Mutating a minibinder against ApaG

An arginine on a strand of the bacterial protein ApaG, the target, faces both an acidic and a basic side chain of a 63-residue minibinder. All structures and binding outcomes here are computational estimates, not measurements.

Target sequence: MDHLDPNRLIKIDVVTRFLPEQSDQESHRFVFAYDITISNQLNQPVQLLSRRWVVTDGNEHVQEIEGEGVVGEQPVIQPNESYQYTSGTVLATRVGSMYGHYTMETASGERFDAPIPAFTLAQPNALH

Starting binder: LIYIRFGDADGGAPEFAVAPRKVKLDEELSEEEEEEYEREREKILKIAVEAYLEWLEKNGLLR

Predicted starting complex, target first:
């Protein structure tokens, strides 16, 4: 039996939203929120230790965000449990993209990165 | 549940995050419980975004 990387059993779902009331096109301010769900499908607890994000806007400006934990904590997610939170960002352009990873550790001490696949942030009709 | 945070201690780009919760997959919440969570999340999100934008402007990080 080959060892399965634990990241294959961490499901990360991202739902993005444009926030028109907080945005201002004349000021080049486009605010987005993203709702994140992290599901632990391992048979042991996993702790979220840190995160790293790469944000690219429509002018190819790249910004890195990294730090310990999320939402001020390093949550332990039990088997068959999900952890949800909402975050967001402001772009100077109507579209952009993000990707990254969470660094996690299993209760048995194995550290791994759970990748966050790239997703688009877009004002409705910006790709028209 | 409400939690708002701006940036990381080591000087990374500022961010905010709100409305953390844990849900067991085999005990999914009812539609009514999900709607209540979403409603509260949206209220908290508006507050957090406004504070986040004000912080960015005060620190010269917003045009």
């Amino acid at each position: 039996m080959d060892h399965l990387d634990p990241n294959r059993l961490i499901k990360i779902d991202v739902v993005t939203r444009f926030l028109p009331e907080q945005s201002d096109q004349e000021s080049h301010r486009f605010v987005f929120a993203y709702d994140i769900t992290i599901s632990n499908q391992l048979n042991q607890p996993v702790q979220l230790l840190s995160r790293r994000w790469v944000v690219t806007d429509g002018n190819e400006h790249v910004q890195e965000i990294e730090g310990e934990g999320v939402v001020g904590e390093q949550p332990v997610i039990q088997p068959n449990e999900s952890y949800q939170y909402t975050s967001g960002t402001v772009l100077a352009t109507r579209v952009g993209s993000m990707y990254g990873h969470y660094t996690m550790e299993t209760a048995s001490g194995e550290r791994f990165d759970a990748p966050i696949p790239a997703f688009t942030l877009a004002q409705p009709n910006a790709l028209h | 549940l409400i939690y708002i945070r701006f940036g990381d201690a080591d000087g990374g780009a500022p961010e905010f995050a709100v409305a953390p919760r844990k849900v067991k997959l085999d005990e999914e919440l009812s539609e009514e419980e999900e709607e209540e969570y979403e409603r509260e999340r949206e209220k908290i999100l508006k507050i957090a975004v406004e504070a986040y934008l004000e912080w960015l402007e005060k620190n010269g990080l917003l045009r």

That arginine, target Arg51, forms a salt bridge with binder Glu15 and lies near binder Arg5. The binder's second and third strands make backbone hydrogen bonds along target Ser82 to Ser87, and its helix covers target Val31, Ala33 and Val90. Each mutant is compared with its parent, the best design so far.

Mutant 1. In this binder, R21H, K24I and L62I are predicted to reduce binding sharply. On the third strand, His21 keeps the backbone hydrogen bond to target Gln84 but loses arginine's side-chain bond and packing there. Binder position 24 has little contact either way, while loop residue Ile62 only grazes target Val90, which leucine rested against. The lost side-chain contacts may be responsible, though no mutation is isolated. The parent stays.

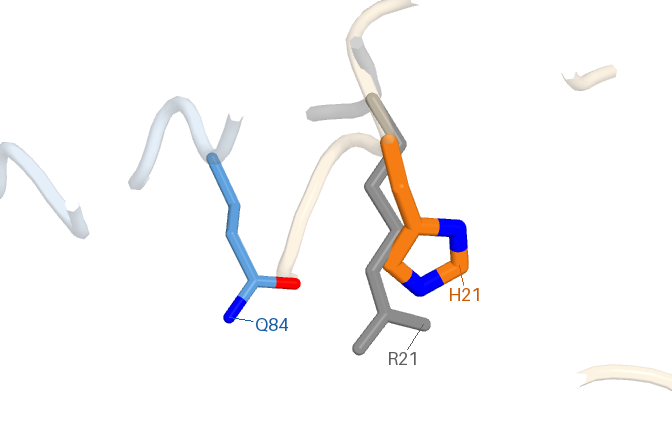
R21H beside target Gln84, with the old side chain gray, the new one orange and the target's residues blue. These views use one predicted model apiece and draw its polar contacts as dashes; the discussion ignores those that don't recur across predictions.

Mutant 2. The R41F, V49D, R63F mutant's affinity is estimated to be far below the parent's. It cannot be placed reliably on the target, so only the old contacts offer clues. In the binder helix, Arg41 pairs with target Asp35 and Val49 lies against target Gln22; the terminal Arg63 is peripheral. Removing a salt bridge and putting a charge on a packing face are both plausible costs.

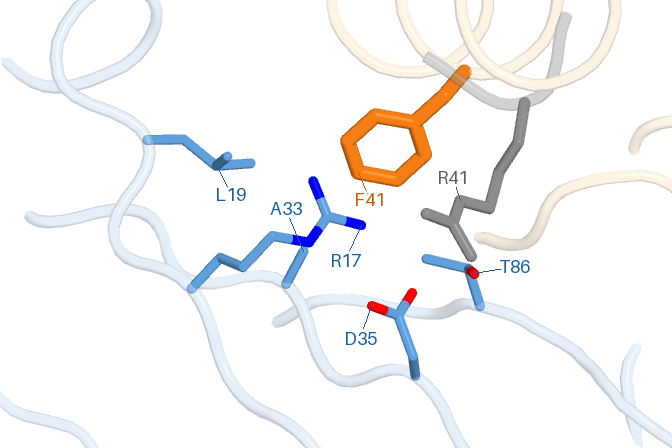
R41F among target Arg17, Asp35 and Thr86.

Mutant 3. V18P and K24L are evaluated next, and the result is modelled as a much looser binder, with no dependable placement. In the parent, second-strand Val18 shares a backbone hydrogen bond with target Thr86, whereas Lys24 hardly reaches the target. Proline lacks an amide hydrogen and fits strands poorly, making disrupted pairing the likely explanation.

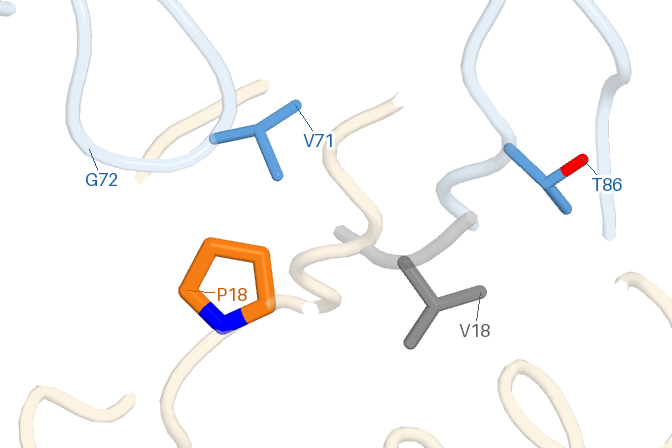
V18P laid onto the parent's pose, near target Val71, Gly72 and Thr86.

Mutant 4. In this binder, E15Q and A17L boost predicted binding. Both sit on the second strand. Gln15 trades the salt bridge with target Arg51 for a hydrogen bond and adds contact with target Ile65. Leu17 keeps alanine's contacts with target Val71 and Tyr85 and also reaches Val70. Nearby, binder Tyr3 gains a hydrogen bond to target Glu73. Fuller coverage of this nonpolar patch probably helps, though the mutations share the credit. This mutant becomes the parent.

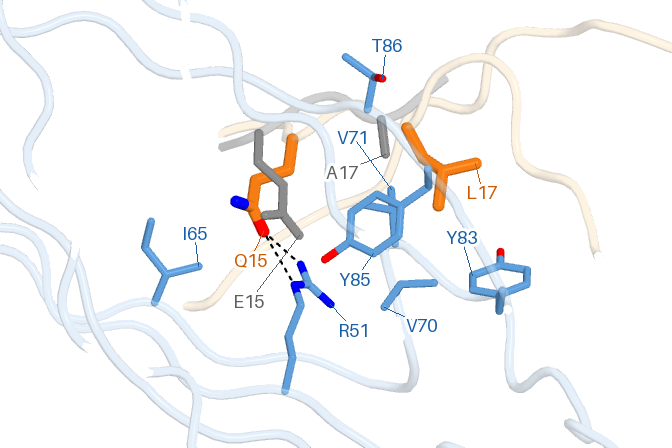
A17L and E15Q with target Arg51, Ile65, Val70, Val71 and Tyr85.

Mutant 5. The K24R, L53I mutant's affinity is estimated to be close to the parent's. Binder Arg24 sits more loosely against target Glu81 than lysine did. On the helix, Ile53 retains target Arg29 but gives up Val31 and Val90. A new salt bridge from binder Glu57 to target Arg29 may offset these losses. The mutant is not kept.

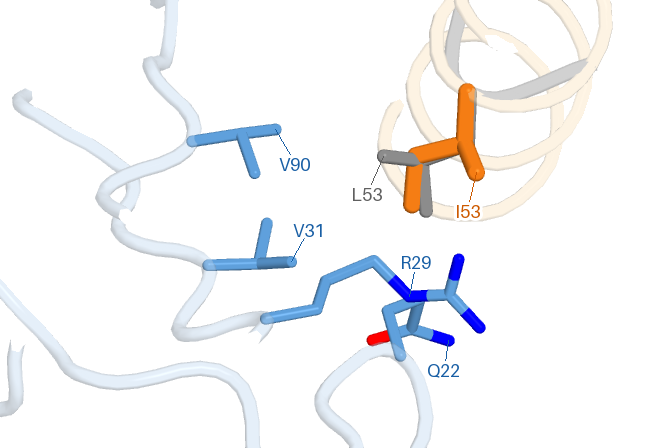
L53I near target Arg29, Val31 and Val90.

Mutant 6. With R5N, R41D and L53R under evaluation, the binder is predicted to be far looser than the parent, and its position is uncertain. The parent's first-strand Arg5 and helical Arg41 form salt bridges with target Glu73 and Asp35, respectively. Neither replacement can do so, and Asp41 may repel target Asp35. Arg53 also brings positive charge to where leucine contacts target Arg29. Any of these could contribute.

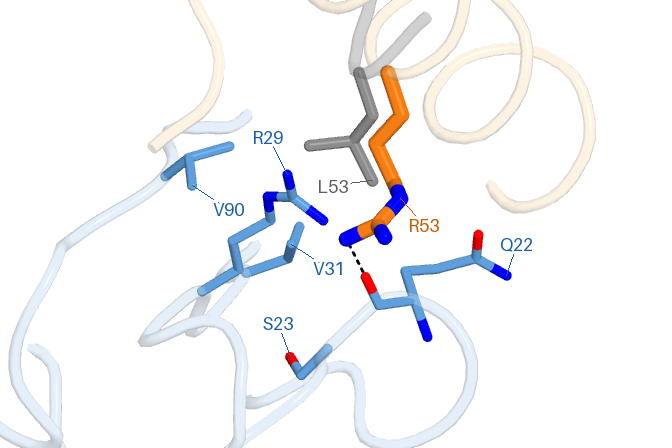
L53R near target Gln22, Arg29, Val31 and Val90.

Mutant 7. In this binder, G11N, K24R and W55Y are expected to boost binding. Loop residue Asn11 hydrogen-bonds to the backbone of target Glu64, where glycine had no lasting contact. Binder Arg24 only skims target Gln78 to Glu81, and helix position 55 stays off the target before and after. The new hydrogen bond is a plausible cause, as is a salt bridge appearing between binder Glu57 and target Arg29. All three mutations pass into the new parent.

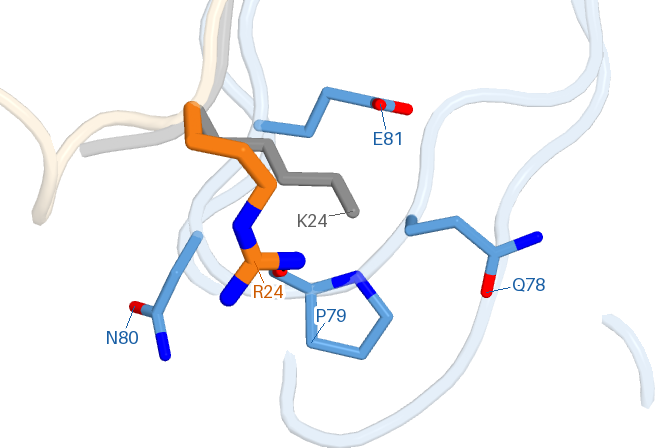
K24R beside target Gln78, Pro79, Asn80 and Glu81.

Mutant 8. The estimated affinity of the G7E, A19G, E27K mutant is lower than the parent's. First-strand Glu7 gains packing with target Val71 and a bond to the Gly72 backbone, but binder Gln15 loses its packing with target Val71, as does binder Val18 with target Thr86. Binder loop positions 19 and 27 have little or no contact either way. Glutamate may crowd its neighbours, or Gly19 may loosen the chain.

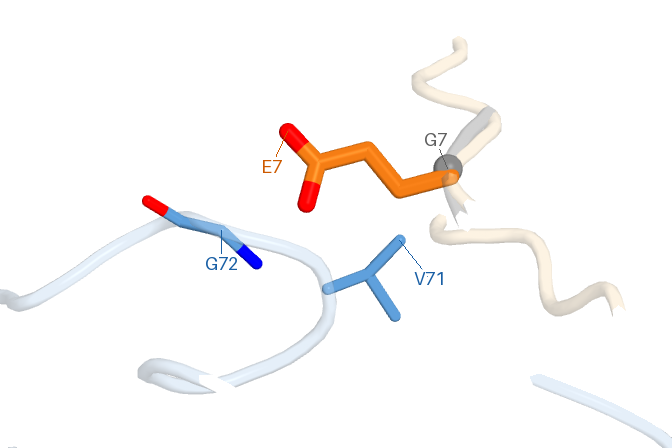
G7E beside target Val71 and Gly72.

Mutant 9. Here the mutations are A9E, L17A and V23I, giving a looser predicted binder than the parent. Ala17 no longer reaches target Val70 or Glu73, and binder Tyr3 also lets go of Glu73. First-strand Glu9 makes no stable contact, and its neighbour Asp10 loses a backbone bond to target Glu66. Ile23 keeps its strand pairing and adds contact with target Gln84. The result fits a role for Leu17 without isolating it.

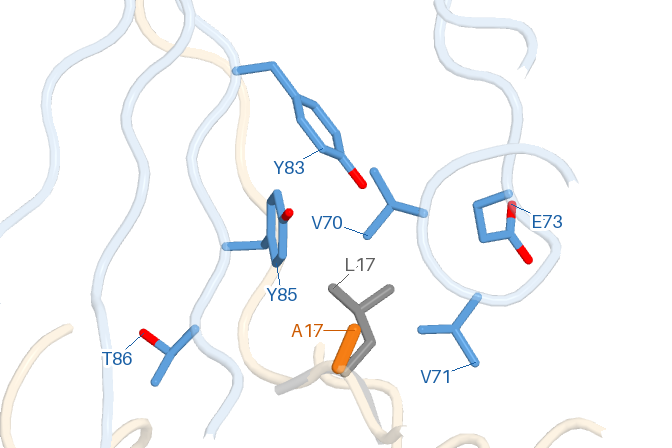
L17A among target Val70, Val71, Glu73 and Tyr85.

Mutant 10. In this binder, G7E and L25I reduce computed binding. Glu7 forms a salt bridge with target Arg51, and loop residue Ile25 adds target Ser39 to leucine's contacts. However, binder Asn11 loses its bond to target Glu64, and binder Asp10 its packing with target Glu66. Disturbing that loop may cost more than the new contacts return.

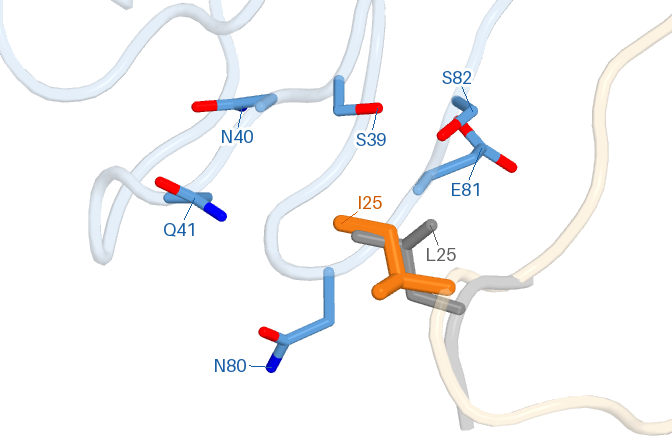
L25I near target Ser39, Asn80 and Glu81.

Mutant 11. The A13Q, L53I mutant is estimated to have about the parent's affinity. Second-strand Gln13 hydrogen-bonds to target Gln63, which alanine only brushed. Ile53 keeps target Arg29 but loses Gln22 and Val31. The gain and loss may cancel, or both may matter little. The parent is retained.

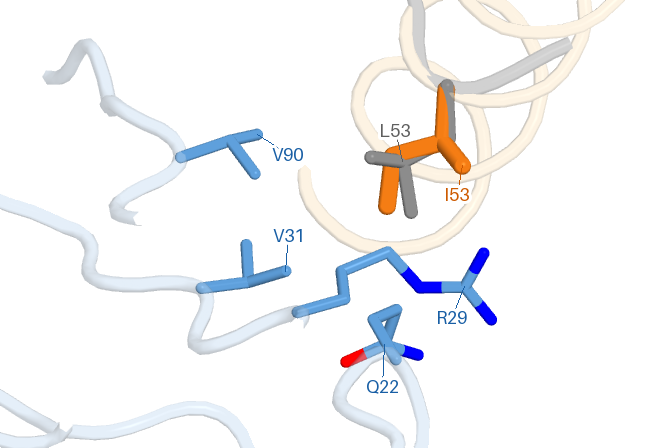
L53I with target Gln22, Arg29 and Val31.

Mutant 12. Pairing G7E with L53I yields a binder modelled as looser than the parent. Glu7 again bridges to target Arg51, Ile53 again holds only target Arg29, and binder Asp10 loses its backbone bond and packing with target Glu66. Since L53I appears in two neutral mutants, G7E is the likelier cause. All three mutants carrying Glu7 shed contacts elsewhere, suggesting that this side chain displaces other parts of the interface.

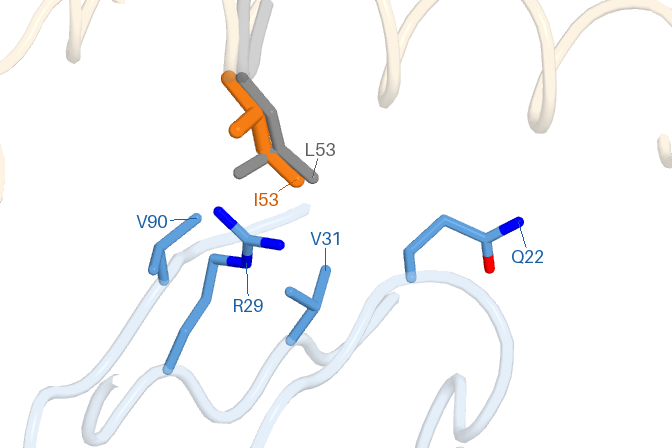
L53I facing target Gln22, Arg29, Val31 and Val90.

Mutant 13. In this binder, A13Q and K22L leave predicted binding about the same. Gln13 bonds to target Gln63 and lies against Ile65. Third-strand Leu22 gives up lysine's hydrogen bond to the target Val76 backbone but gains packing with target Ile77 and Tyr83. Nonpolar contact may substitute for the polar one here. Neither mutation is carried forward.

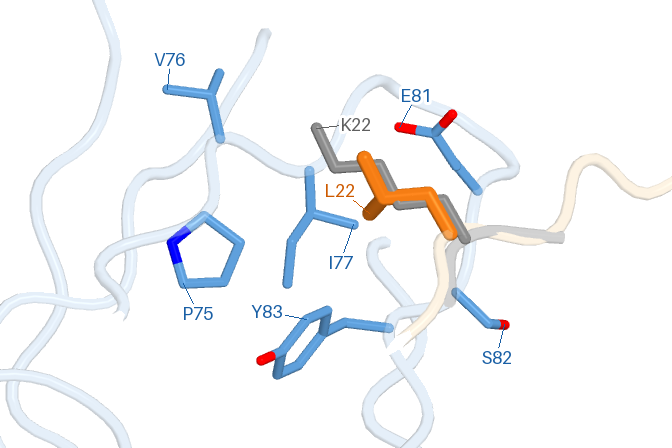
K22L among target Val76, Ile77, Glu81 and Tyr83.

Mutant 14. The F16N, R21N, L45V mutant's affinity is estimated to be much lower than the parent's, and no trustworthy complex emerges. In the parent, second-strand Phe16 covers target Ser87 and Gly88, Arg21 engages target Gln84, and helical Leu45 rests on target Ala33 and Thr86. Each replacement is smaller, so packing probably suffers in several places at once.

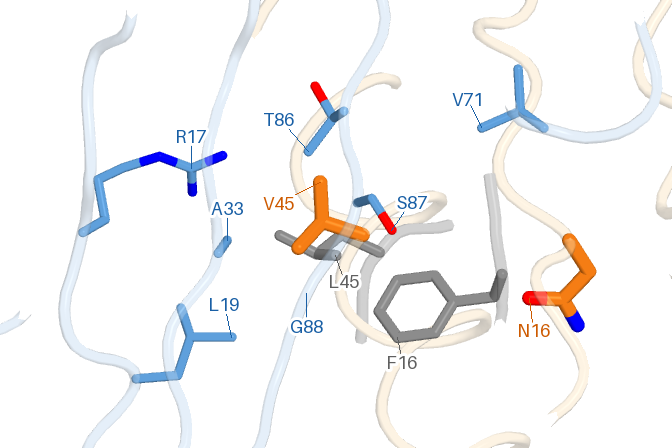
F16N and L45V near target Ala33, Thr86, Ser87 and Gly88.

Mutant 15. Under evaluation are V18I and R21T, and the resulting binder is predicted to be far looser than the parent. Ile18 preserves valine's backbone bond and packing with target Thr86. Thr21 loses all of arginine's contacts with target Gln84, including the backbone pairing. This points to binder position 21, in agreement with mutants 1 and 14, although a cost from Ile18 cannot be excluded.

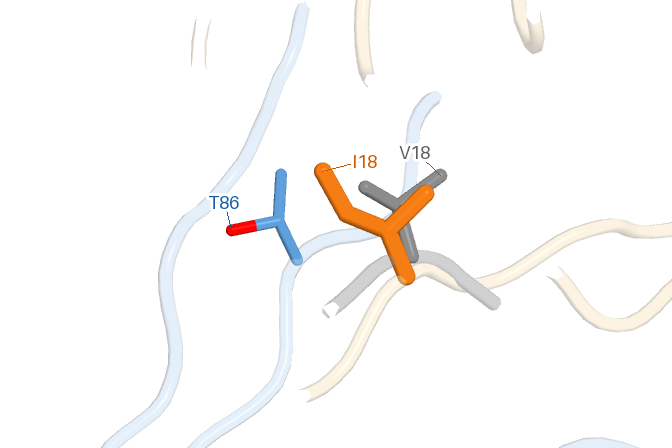
V18I beside target Thr86.

Mutant 16. In this binder, N11G, Q15E and V49I are computed to reduce binding. Gly11 loses the bond to the target Glu64 backbone. Glu15 recovers the salt bridge with target Arg51 but leaves Ile65, while helical Ile49 adds contacts with target Leu19 and Val31. The drop suggests that Asn11, Gln15 or both are useful, though the bulkier Ile49 could also play a part.

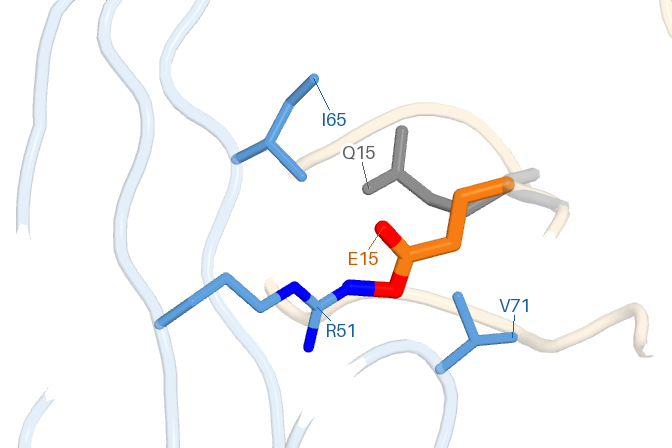
Q15E with target Arg51, Ile65 and Val71.

Mutant 17. The A9K, E42N, E50G mutant's estimated affinity falls below the parent's. On the helix, Asn42 makes a hydrogen bond to target Arg17 in place of glutamate's salt bridge. Lys9 and Gly50 lose only marginal contacts, but binder Asp10 again loses its backbone bond to target Glu66. Lost charge pairing, a shifted loop or a helix destabilised by glycine could each explain this. The parent stays.

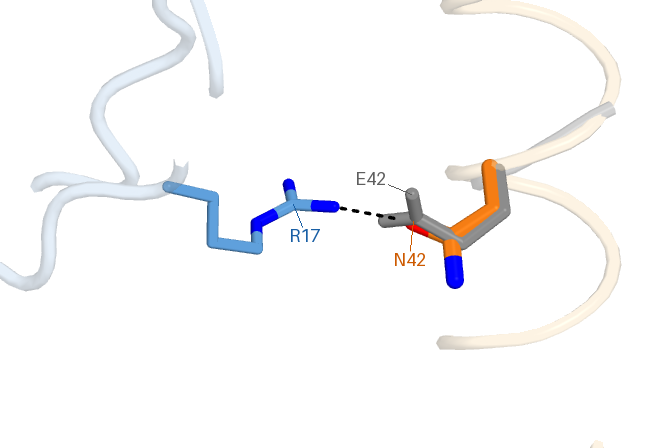
E42N beside target Arg17.

The best design overall is mutant 7, which carries G11N, E15Q, A17L, K24R and W55Y. Its interface is modelled with confidence, and it is predicted to bind far better than the starting binder.

Final binder: LIYIRFGDADNGAPQFLVAPRKVRLDEELSEEEEEEYEREREKILKIAVEAYLEYLEKNGLLR

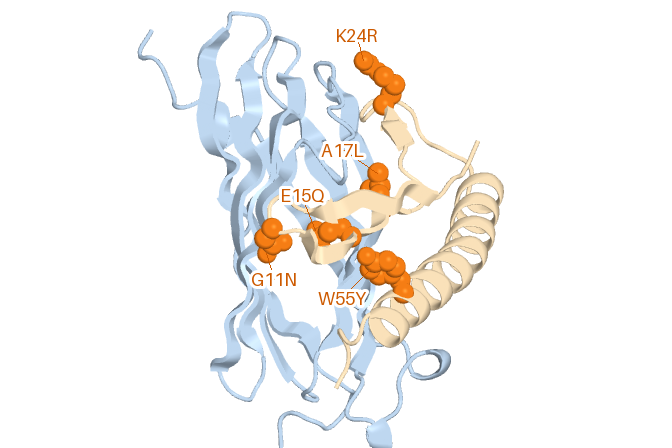
The final complex, with the target pale blue, the binder pale orange and side chains that differ from the start as orange spheres.

Against ApaG, the predictions favor a binder that pairs its backbone along target Asn80 to Ser87, here through Phe16, Val18, Arg21, Val23 and Leu25. Side-chain preferences are inferences, since every mutant combines mutations. They point to a long, hydrogen-bonding arginine at binder position 21 against target Gln84, and a leucine at 17 to cover target Val70, Val71 and Tyr85. Neutral amides suit binder positions 11 and 15, facing the target's Glu64 backbone and Arg51. On the helix, the favored designs keep Arg41 and Glu42 opposite target Asp35 and Arg17, with nonpolar side chains at 45, 49 and 53. Binder positions 13, 22 and 24 appear more tolerant.

The predictions disfavor mutants with proline in the pairing strand, shorter side chains at binder positions 16, 17, 21 or 45, lost helix salt bridges, or new charges at 49 or 53. They also favor keeping binder Gly7 and Ala9 small: long charged replacements accompany lost contacts nearby and weaker predicted binding, even when they add a salt bridge.